Antibody substitutions against a dioxygenase ferredoxin

The target is the ferredoxin component of a naphthalene 1,2-dioxygenase/salicylate 5-hydroxylase system from the PVC group of bacteria. The site is built largely of loops, including a histidine-bearing, partly aromatic patch flanked by acidic side chains. The binder is an antibody Fv, numbered sequentially along each chain, and residues without a heavy-chain or light-chain label belong to the target. Every structure and binding outcome here comes from computation rather than experiment.

Target sequence: MPWIKAAKSQDVPVGTGKLVIVDDYLIALFNVDGVFYAIDDACPHQGAPLSDGRVEGCVAICPWHGAEFDVTTGKLLGGPGVRDVQAYAVKTKEDDVLIEVP

Starting Fv: VH: EVHLVESGGALVKPGGSLKLSCAASGFTFSDAWMSWVRQTPDKRLEWVATILAARGSKYYPDSVKGQFTISRDNAKNTLYLQMSSLKSEDTAMYYCSILNEDGETYWGQGTSVTVSS VL: DVLMTQTPLSLPVSLGDQASISCKSSQSPHKSYKKNYVEWYLQKPGQSPKLLVYKPPGDDSGVPDRFSGSGSGTDFTLKISRVEAEDLGTYYCFQVHNMVEAFGGGTKLEIK

Backbone model:
Amino acid sequence: MPWIKAAKSQDVPVGTGKLVIVDDYLIALFNVDGVFYAIDDACPHQGAPLSDGRVEGCVAICPWHGAEFDVTTGKLLGGPGVRDVQAYAVKTKEDDVLIEVP
Amino acid sequence: EVHLVESGGALVKPGGSLKLSCAASGFTFSDAWMSWVRQTPDKRLEWVATILAARGSKYYPDSVKGQFTISRDNAKNTLYLQMSSLKSEDTAMYYCSILNEDGETYWGQGTSVTVSS
Amino acid sequence: DVLMTQTPLSLPVSLGDQASISCKSSQSPHKSYKKNYVEWYLQKPGQSPKLLVYKPPGDDSGVPDRFSGSGSGTDFTLKISRVEAEDLGTYYCFQVHNMVEAFGGGTKLEIK
């Protein structure tokens, strides 16, 4: 499965998320204490952009109704998220952030 | 069937304290996003507190920050609102409101709080 | 905090009229999706507020077809094409964004 450059690390400050488009995938990329995690951007509830929400530890919080997702696994932890989201493998190479997509 | 019952509303004097309860059934309580919303006598709706399902992070508007505390007891399926230093502008009908894991919204029937001399 | 500005405050109608309720959010829309999310509540006399929910055809627990919501950016409208007696009450627009929740001031839909 290909590794695709999604962002520069400097474009995703610590404690923030960014919408990236990788191939045909809309992905929320989070920087958690210098480690990057990637999940689907669309919250299953109402399609809210998870990249526009808060991230607290390794938990992404949907900006519209506070569904909580584990950014490392994509698991729904609580709130009105309906179902899990897909998590994607992430690695850094120099200042490039790469995401593995199917 | 989802069922929410608020209780603990009373007539209190200014400066008093009150703890409201919301007893819940018919959904997975620990997975629910929960809020308190009040309706003042002029029929305005005001959000006053929210608690997240998993992390338990708590959020308040500036108007009640430091005055109100939301909490929940998952073993008792009960949501609480601790109110202190009550003022006449806190007079309202207090509703609990939830979003369950499927994204469905439910409100209770409310409990009345009156703050008067 | 988010400010929701709702107009009009009172909307007298005859049954069968069109009704239109406006709501403006102070919350900036998402740049890439150009999207804010606004919900509408109806409170009938003596009842708690009830979220107006669109359901698939055949499910009568949602809003009737005469209700339509629209909006772009920060401006949102709820329209009722033909007002019926069951539609009377007070309407509130509502938004949650990053754990900040806000209601509009309400619009009382009532008979002239």
């Amino acid at each position: 499965m290909p590794w695709i450059k999604a962002a520069k690390s400097q474009d995703v400050p610590v404690g923030t998320g960014k919408l990236v488009i990788v191939d045909d995938y809309l992905i929320a990329l989070f920087n958690v204490d210098g480690v990057f995690y990637a999940i689907d951007d669309a919250c299953p509830h109402q399609g809210a952009p998870l990249s526009d929400g808060r991230v607290e530890g390794c938990v992404a919080i949907c900006p519209w109704h506070g569904a909580e997702f584990d950014v490392t696994t994509g698991k729904l932890l609580g709130g009105p998220g309906v179902r899990d989201v897909q998590a994607y493998a992430v690695k850094t190479k120099e200042d490039d952030v790469l995401i593995e997509v199917p | 069937e989802v069922h929410l019952v608020e209780s603990g509303g009373a007539l209190v004097k200014p400066g008093g304290s009150l703890k409201l309860s919301c007893a819940a059934s018919g959904f997975t309580f620990s997975d629910a996003w929960m809020s308190w919303v009040r309706q003042t006598p002029d029929k305005r709706l005001e959000w006053v507190a929210t608690i997240l399902a998993a992390r338990g992070s708590k959020y308040y508007p500036d108007s009640v920050k430091g005055q109100f505390t939301i909490s929940r007891d998952n073993a008792k399926n009960t949501l609480y609102l601790q109110m202190s230093s009550l003022k006449s502008e806190d007079t309202a009908m207090y509703y609990c409101s939830i979003l369950n894991e499927d994204g469905e919204t439910y409100w209770g029937q409310g409990t009345s709080v009156t703050v008067s001399s | 905090d988010v400010l929701m500005t709702q107009t009009p405050l009172s909307l007298p109608v005859s049954l069968g009229d069109q009704a239109s309720i406006s709501c403006k959010s102070s919350q900036s829309p998402h740049k890439s999706y150009k999207k804010n999310y606004v919900e509408w509540y109806l409170q009938k006399p003596g009842q708690s507020p009830k979220l107006l929910v669109y359901k698939p055809p055949g499910d009568d627990s949602g809003v009737p077809d005469r209700f339509s919501g629209s909006g772009s950016g920060t401006d949102f409208t709820l329209k009722i094409s033909r007002v019926e007696a069951e539609d009377l009450g007070t309407y509130y627009c509502f938004q949650v964004h990053n754990m900040v929740e806000a209601f509009g001031g309400g619009t009382k839909l009532e008979i002239k």

Each round is compared with the parent sequence, the best design up to that point. Substitutions come in pairs, so their individual effects remain a matter of inference.

Round 1 introduces heavy-chain W33T, replacing a CDR-H1 tryptophan that rests on H65, and light-chain H97I, at a CDR-L3 position that grazes D52, P63 and W64. The predicted grip tightens, and both are kept. The threonine only skims H65, G66, G79 and P80, and the isoleucine only P63. Nearby, heavy-chain L99 reaches H45 and light-chain H30 hydrogen-bonds to D52, although a backbone bond to V82 is lost. Removing the bulky indole may let neighbouring loops settle closer.

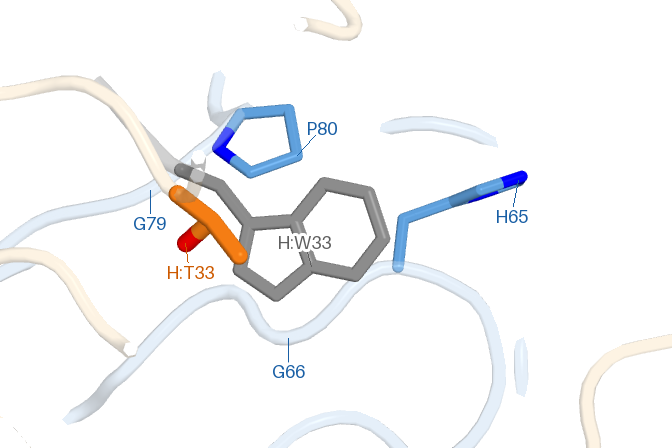
Heavy-chain W33T beside H65, G66, G79 and P80, with the old side chain gray, the new one orange and target residues blue. Only one of the repeated predictions is pictured each time, with dashes for its possible hydrogen bonds; the text follows the consensus of the predictions, so the two can differ.

Round 2 tries heavy-chain Y59R and light-chain M99S. The tyrosine lies against R54 and hydrogen-bonds to E56, while the methionine covers I61 and G66. The variant's predicted affinity decreases, and the parent sequence stands. Arginine forms a salt bridge with E56 but brings its charge close to R54, and serine gives up the methionine's packing. Repulsion and lost nonpolar contact could each outweigh the new ion pair.

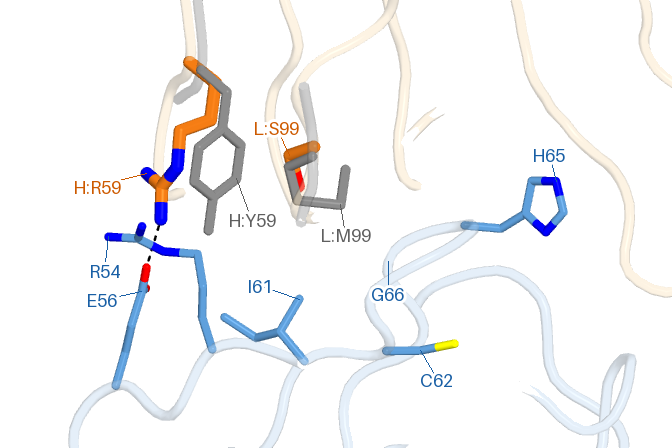
Heavy-chain Y59R and light-chain M99S with R54, E56, I61 and G66.

Round 3 pairs heavy-chain L99I, where the CDR-H3 leucine touches H45, H65 and P80, with light-chain Y33N, where the CDR-L1 tyrosine meets P49 and hydrogen-bonds to D41. Binding is predicted to be tighter, and both enter the parent sequence. Isoleucine keeps the leucine's partners, the asparagine has no persistent contact, and the backbone of heavy-chain N100 now bonds to H45. The β-branched residue may favor a better-placed CDR-H3 backbone.

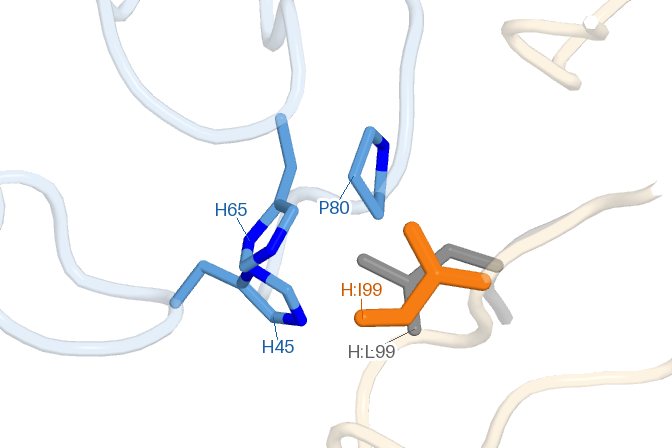
Heavy-chain L99I among H45, H65 and P80.

Round 4 makes heavy-chain R55T and light-chain V96A. The CDR-H2 arginine salt-bridges E56, touches V59 and bonds through its backbone to E68; the valine leans on W64. Under these substitutions, computed affinity goes up, and both are carried forward. Threonine keeps V59 and the backbone bond and adds its hydroxyl to the bonding around E68. Alanine draws back from W64, while light-chain H30 reaches P63 and light-chain S32 reaches L19. A short hydroxyl-bearing side chain may serve better than a flexible, exposed salt bridge.

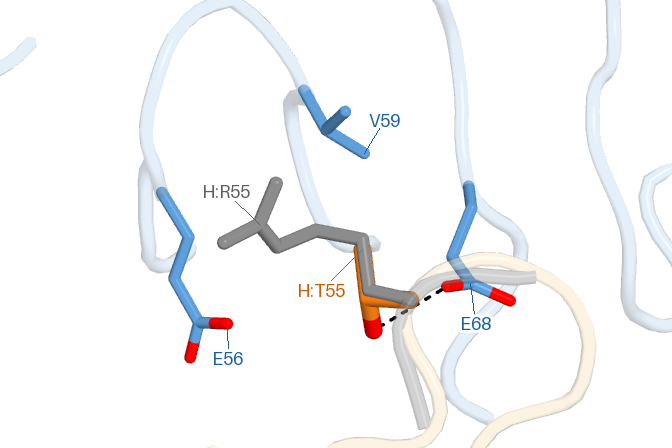
Heavy-chain R55T with E56, V59 and E68.

Round 5 combines light-chain Y37V, removing a ring that lies against W64 and H65, with light-chain A96V, reversing the last change at a position that brushes P63 and W64. The predicted outlook for binding is negative, and neither is kept. Both valines touch W64, but position 37 no longer reaches H65, and CDR-L1 loses contacts with P63 and D52. Valine is probably too short to replace the ring.

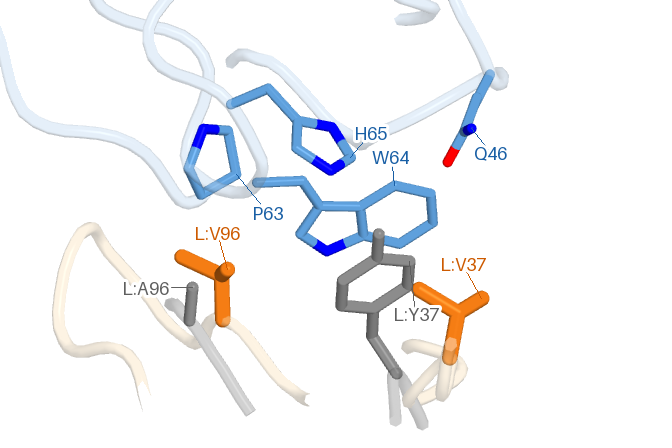
Light-chain Y37V and A96V near Q46, P63, W64 and H65.

Round 6 tests heavy-chain T55N, at the threonine engaging V59 and E68, and heavy-chain I99M, at the isoleucine against H45 and H65. Should the binder carry these, its affinity is expected to fall sharply, so the parent sequence stays. Methionine retains both histidines. Asparagine bonds to E56 but loses V59 and the side-chain bond to E68, suggesting that threonine's combination of methyl and hydroxyl matters.

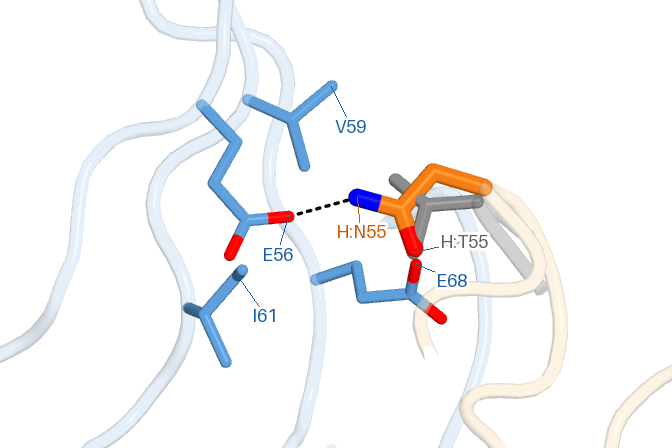
Heavy-chain T55N with E56, V59, I61 and E68.

Round 7 alters the binder by heavy-chain T55Q and light-chain Y37T, replacing side chains that meet V59 and E68, and W64 and H65, respectively. The modelled grip loosens greatly, and the pair is dropped. The variant cannot be placed reliably on the target, so there are no new contacts to interpret.

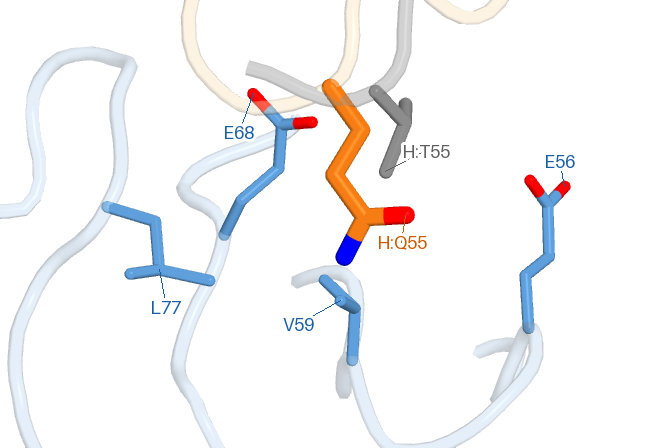
Heavy-chain T55Q, laid onto the earlier design's pose, with E56, V59, E68 and L77.

Round 8 brings heavy-chain A53E, where alanine touches G78 and its backbone bonds to E68, and heavy-chain G103R, where glycine grazes H45 and Q46. Predicted affinity decreases steeply, and both are discarded. The glutamate keeps the alanine's contacts, and arginine meets H45 and bonds to Q46, but bonds to G79 and D52 disappear elsewhere. An acid beside E68, or the arginine's bulk, may unsettle the fit.

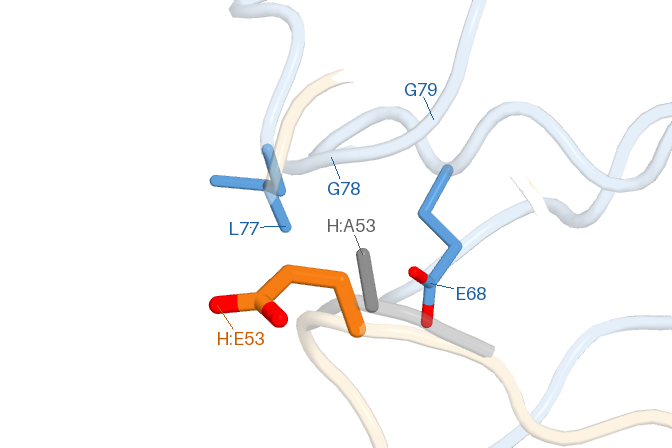
Heavy-chain A53E near E68, L77, G78 and G79.

Round 9 introduces heavy-chain D31L, at a residue whose backbone bonds to G79, and heavy-chain E101L, at one resting on V82. This variant is computed to bind far more loosely and is set aside. The G79 bond survives, while the leucine at 101 finds no lasting partner. That small change in contacts does not explain the size of the drop.

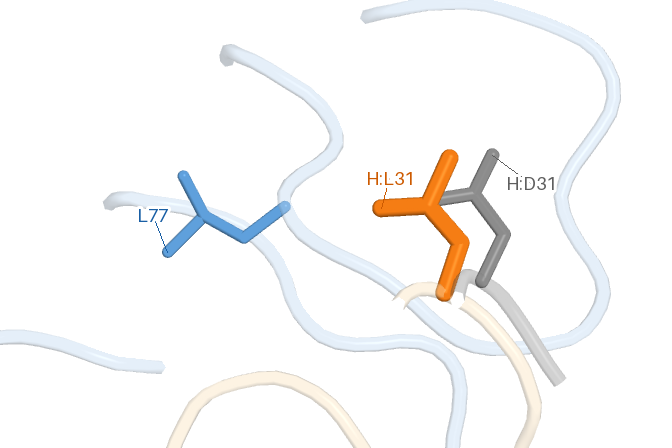
Heavy-chain D31L beside L77.

Round 10 tries heavy-chain I99Q and E101V, whose parent residues touch the H45/H65 pair and V82, respectively. Modelled affinity goes down, leaving the parent sequence in place. Glutamine keeps H65 but loses H45, and valine shifts to P80 and G81. A polar amide may suit the histidine ring faces less well than an aliphatic side chain.

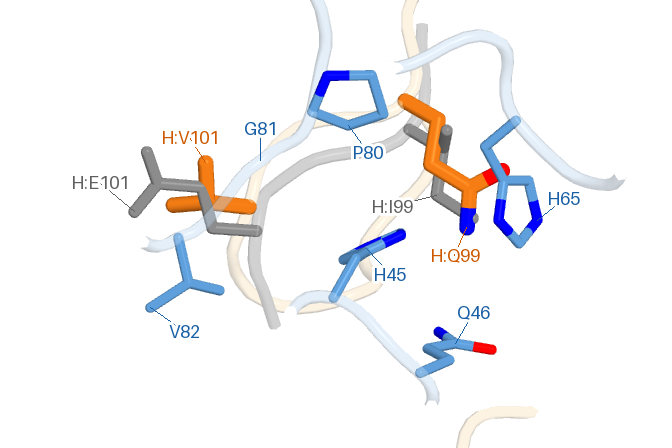
Heavy-chain I99Q and E101V with H45, H65, P80, G81 and V82.

Round 11 makes light-chain S32Y and Y37L. The serine touches L19 and hydrogen-bonds to D52, and the tyrosine covers W64 and H65. The predicted outlook is strongly negative, and neither is retained. No dependable binding geometry emerges, so crowding near D52 and loss of the ring at 37 are only possible explanations.

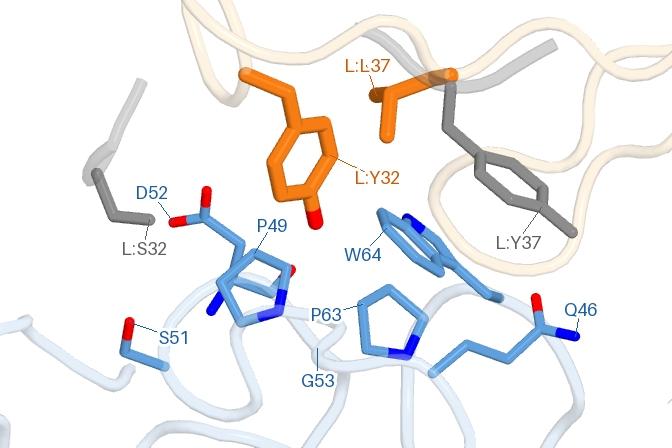
Light-chain S32Y and Y37L, laid onto the earlier design's pose, with Q46, P49, D52, P63 and W64.

Round 12 pairs heavy-chain E101W, at the V82 contact, with heavy-chain G103N, on the fringe of H45 and Q46. With these, affinity is expected to hold steady, and the parent sequence is unchanged. Tryptophan lies on G79 and P80, the new asparagine bonds to Q46, and heavy-chain N100 bonds to Q46 and H65. Heavy-chain I99 leaves H65, however, so gains and losses may cancel.

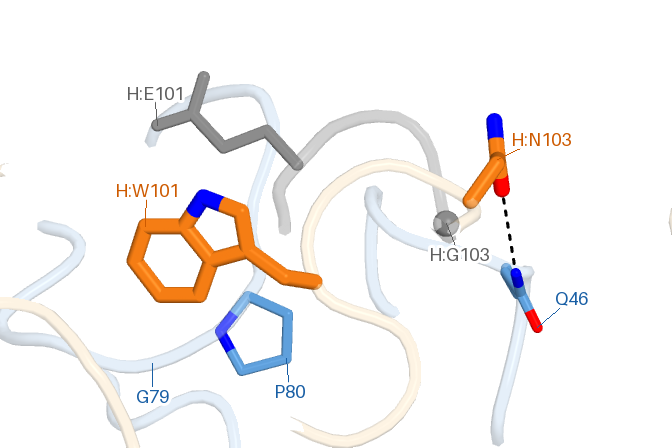
Heavy-chain E101W and G103N with Q46, G79 and P80, the old binder laid onto the new pose.

Round 13 alters the binder by heavy-chain I99V, shortening the side chain against H45 and H65, and heavy-chain G103H, again at the edge of Q46. The predicted grip stays about as it was, and the pair is not adopted. Valine keeps only H65, while histidine bonds to Q46 and touches H65. CDR-L1 loses contacts with D52, P63 and L19, perhaps offsetting that gain.

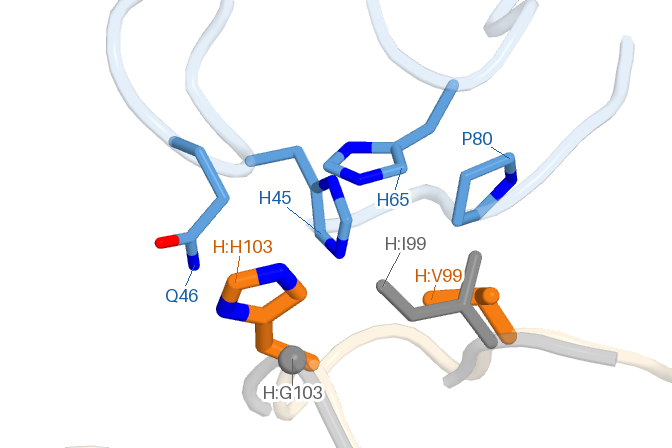
Heavy-chain I99V and G103H with H45, Q46, H65 and P80.

Round 14 tests heavy-chain L52S, where leucine lies across I61 and E68, and light-chain K31G, where lysine only brushes D52. Predicted affinity decreases greatly, and both are rejected. Serine hardly reaches E68, glycine has no stable contact, and light-chain H30 and S32 lose bonds to D52. The variant probably suffers from lost nonpolar packing, a more flexible CDR-L1, or both.

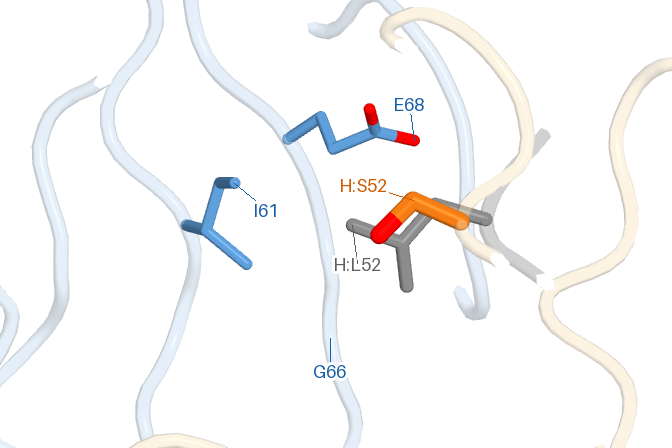
Heavy-chain L52S with I61, G66 and E68.

Round 15 combines light-chain A96Y, at the alanine skimming P63 and W64, with light-chain N98A. The asparagine hydrogen-bonds to the backbones of D52 and R54 and sits against G53 and P63. Binding is predicted to be much looser, so the parent sequence stands. Tyrosine reaches W64 and H65, but the alanine retains only a backbone bond to P63. Extra aromatic contact apparently cannot make up for the amide's hydrogen bonds, and the ring may itself crowd the site.

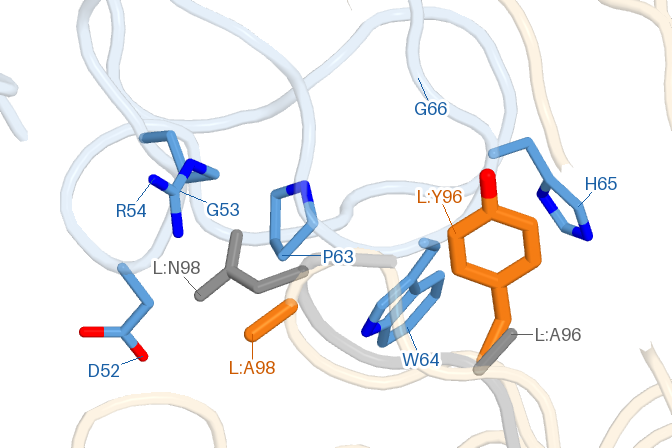
Light-chain A96Y and N98A with D52, G53, R54, P63, W64 and H65.

Round 16 makes heavy-chain L52K and light-chain Y37S, replacing the leucine on I61 and E68 and the tyrosine on W64 and H65. Computed affinity goes down sharply, and neither is kept. Lysine bonds to the G66 backbone and lies along E68 but loses I61, while serine makes no steady contact. Both changes strip cover from nonpolar or aromatic surface, a likely cause.

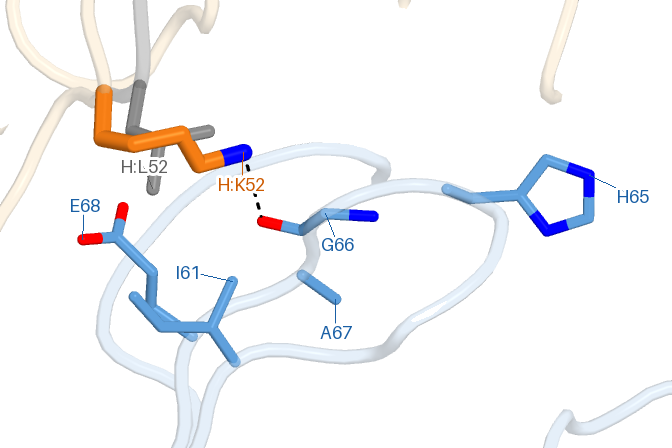
Heavy-chain L52K with I61, H65, G66 and E68.

The best design is the one from round 4, carrying heavy-chain W33T, R55T and L99I and light-chain Y33N, V96A and H97I. It is predicted to bind far better than the start, with a confidently modelled interface.

Final Fv: VH: EVHLVESGGALVKPGGSLKLSCAASGFTFSDATMSWVRQTPDKRLEWVATILAATGSKYYPDSVKGQFTISRDNAKNTLYLQMSSLKSEDTAMYYCSIINEDGETYWGQGTSVTVSS VL: DVLMTQTPLSLPVSLGDQASISCKSSQSPHKSNKKNYVEWYLQKPGQSPKLLVYKPPGDDSGVPDRFSGSGSGTDFTLKISRVEAEDLGTYYCFQAINMVEAFGGGTKLEIK

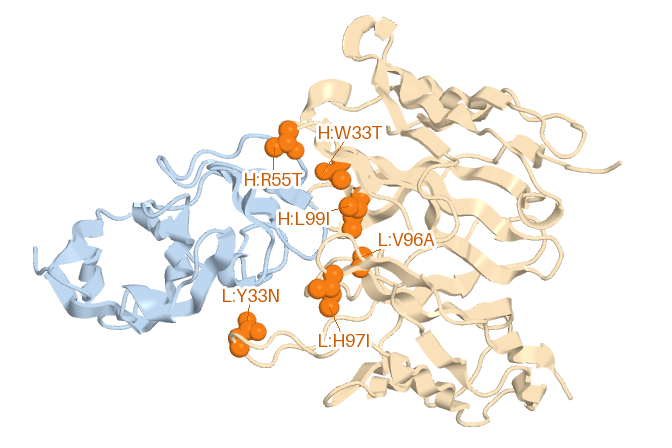
The whole final complex, with the target pale blue, the binder pale orange and side chains that differ from the start as orange spheres.

On the heavy chain, the predictions favor leucine at 52 against I61, backbone bonds from 53 through 55 to E68, threonine at 55, and tyrosine at 59 beside R54 and E56. They also favor a branched aliphatic residue at 99 against H45 and H65. On the light chain, they favor tyrosine at 37 over W64 and H65, asparagine at 98 to bond with the target backbone, and histidine at 30 and serine at 32 around D52.

Small residues at heavy-chain 33 and light-chain 96 accompany predicted gains, whereas extra contacts from heavy-chain 101 and 103 bring none. With the caution that no substitution is tested alone, the predictions argue against placing like charges beside R54 or E68, shrinking heavy-chain L52 or light-chain Y37, and giving up the hydrogen bonds around D52 for added bulk.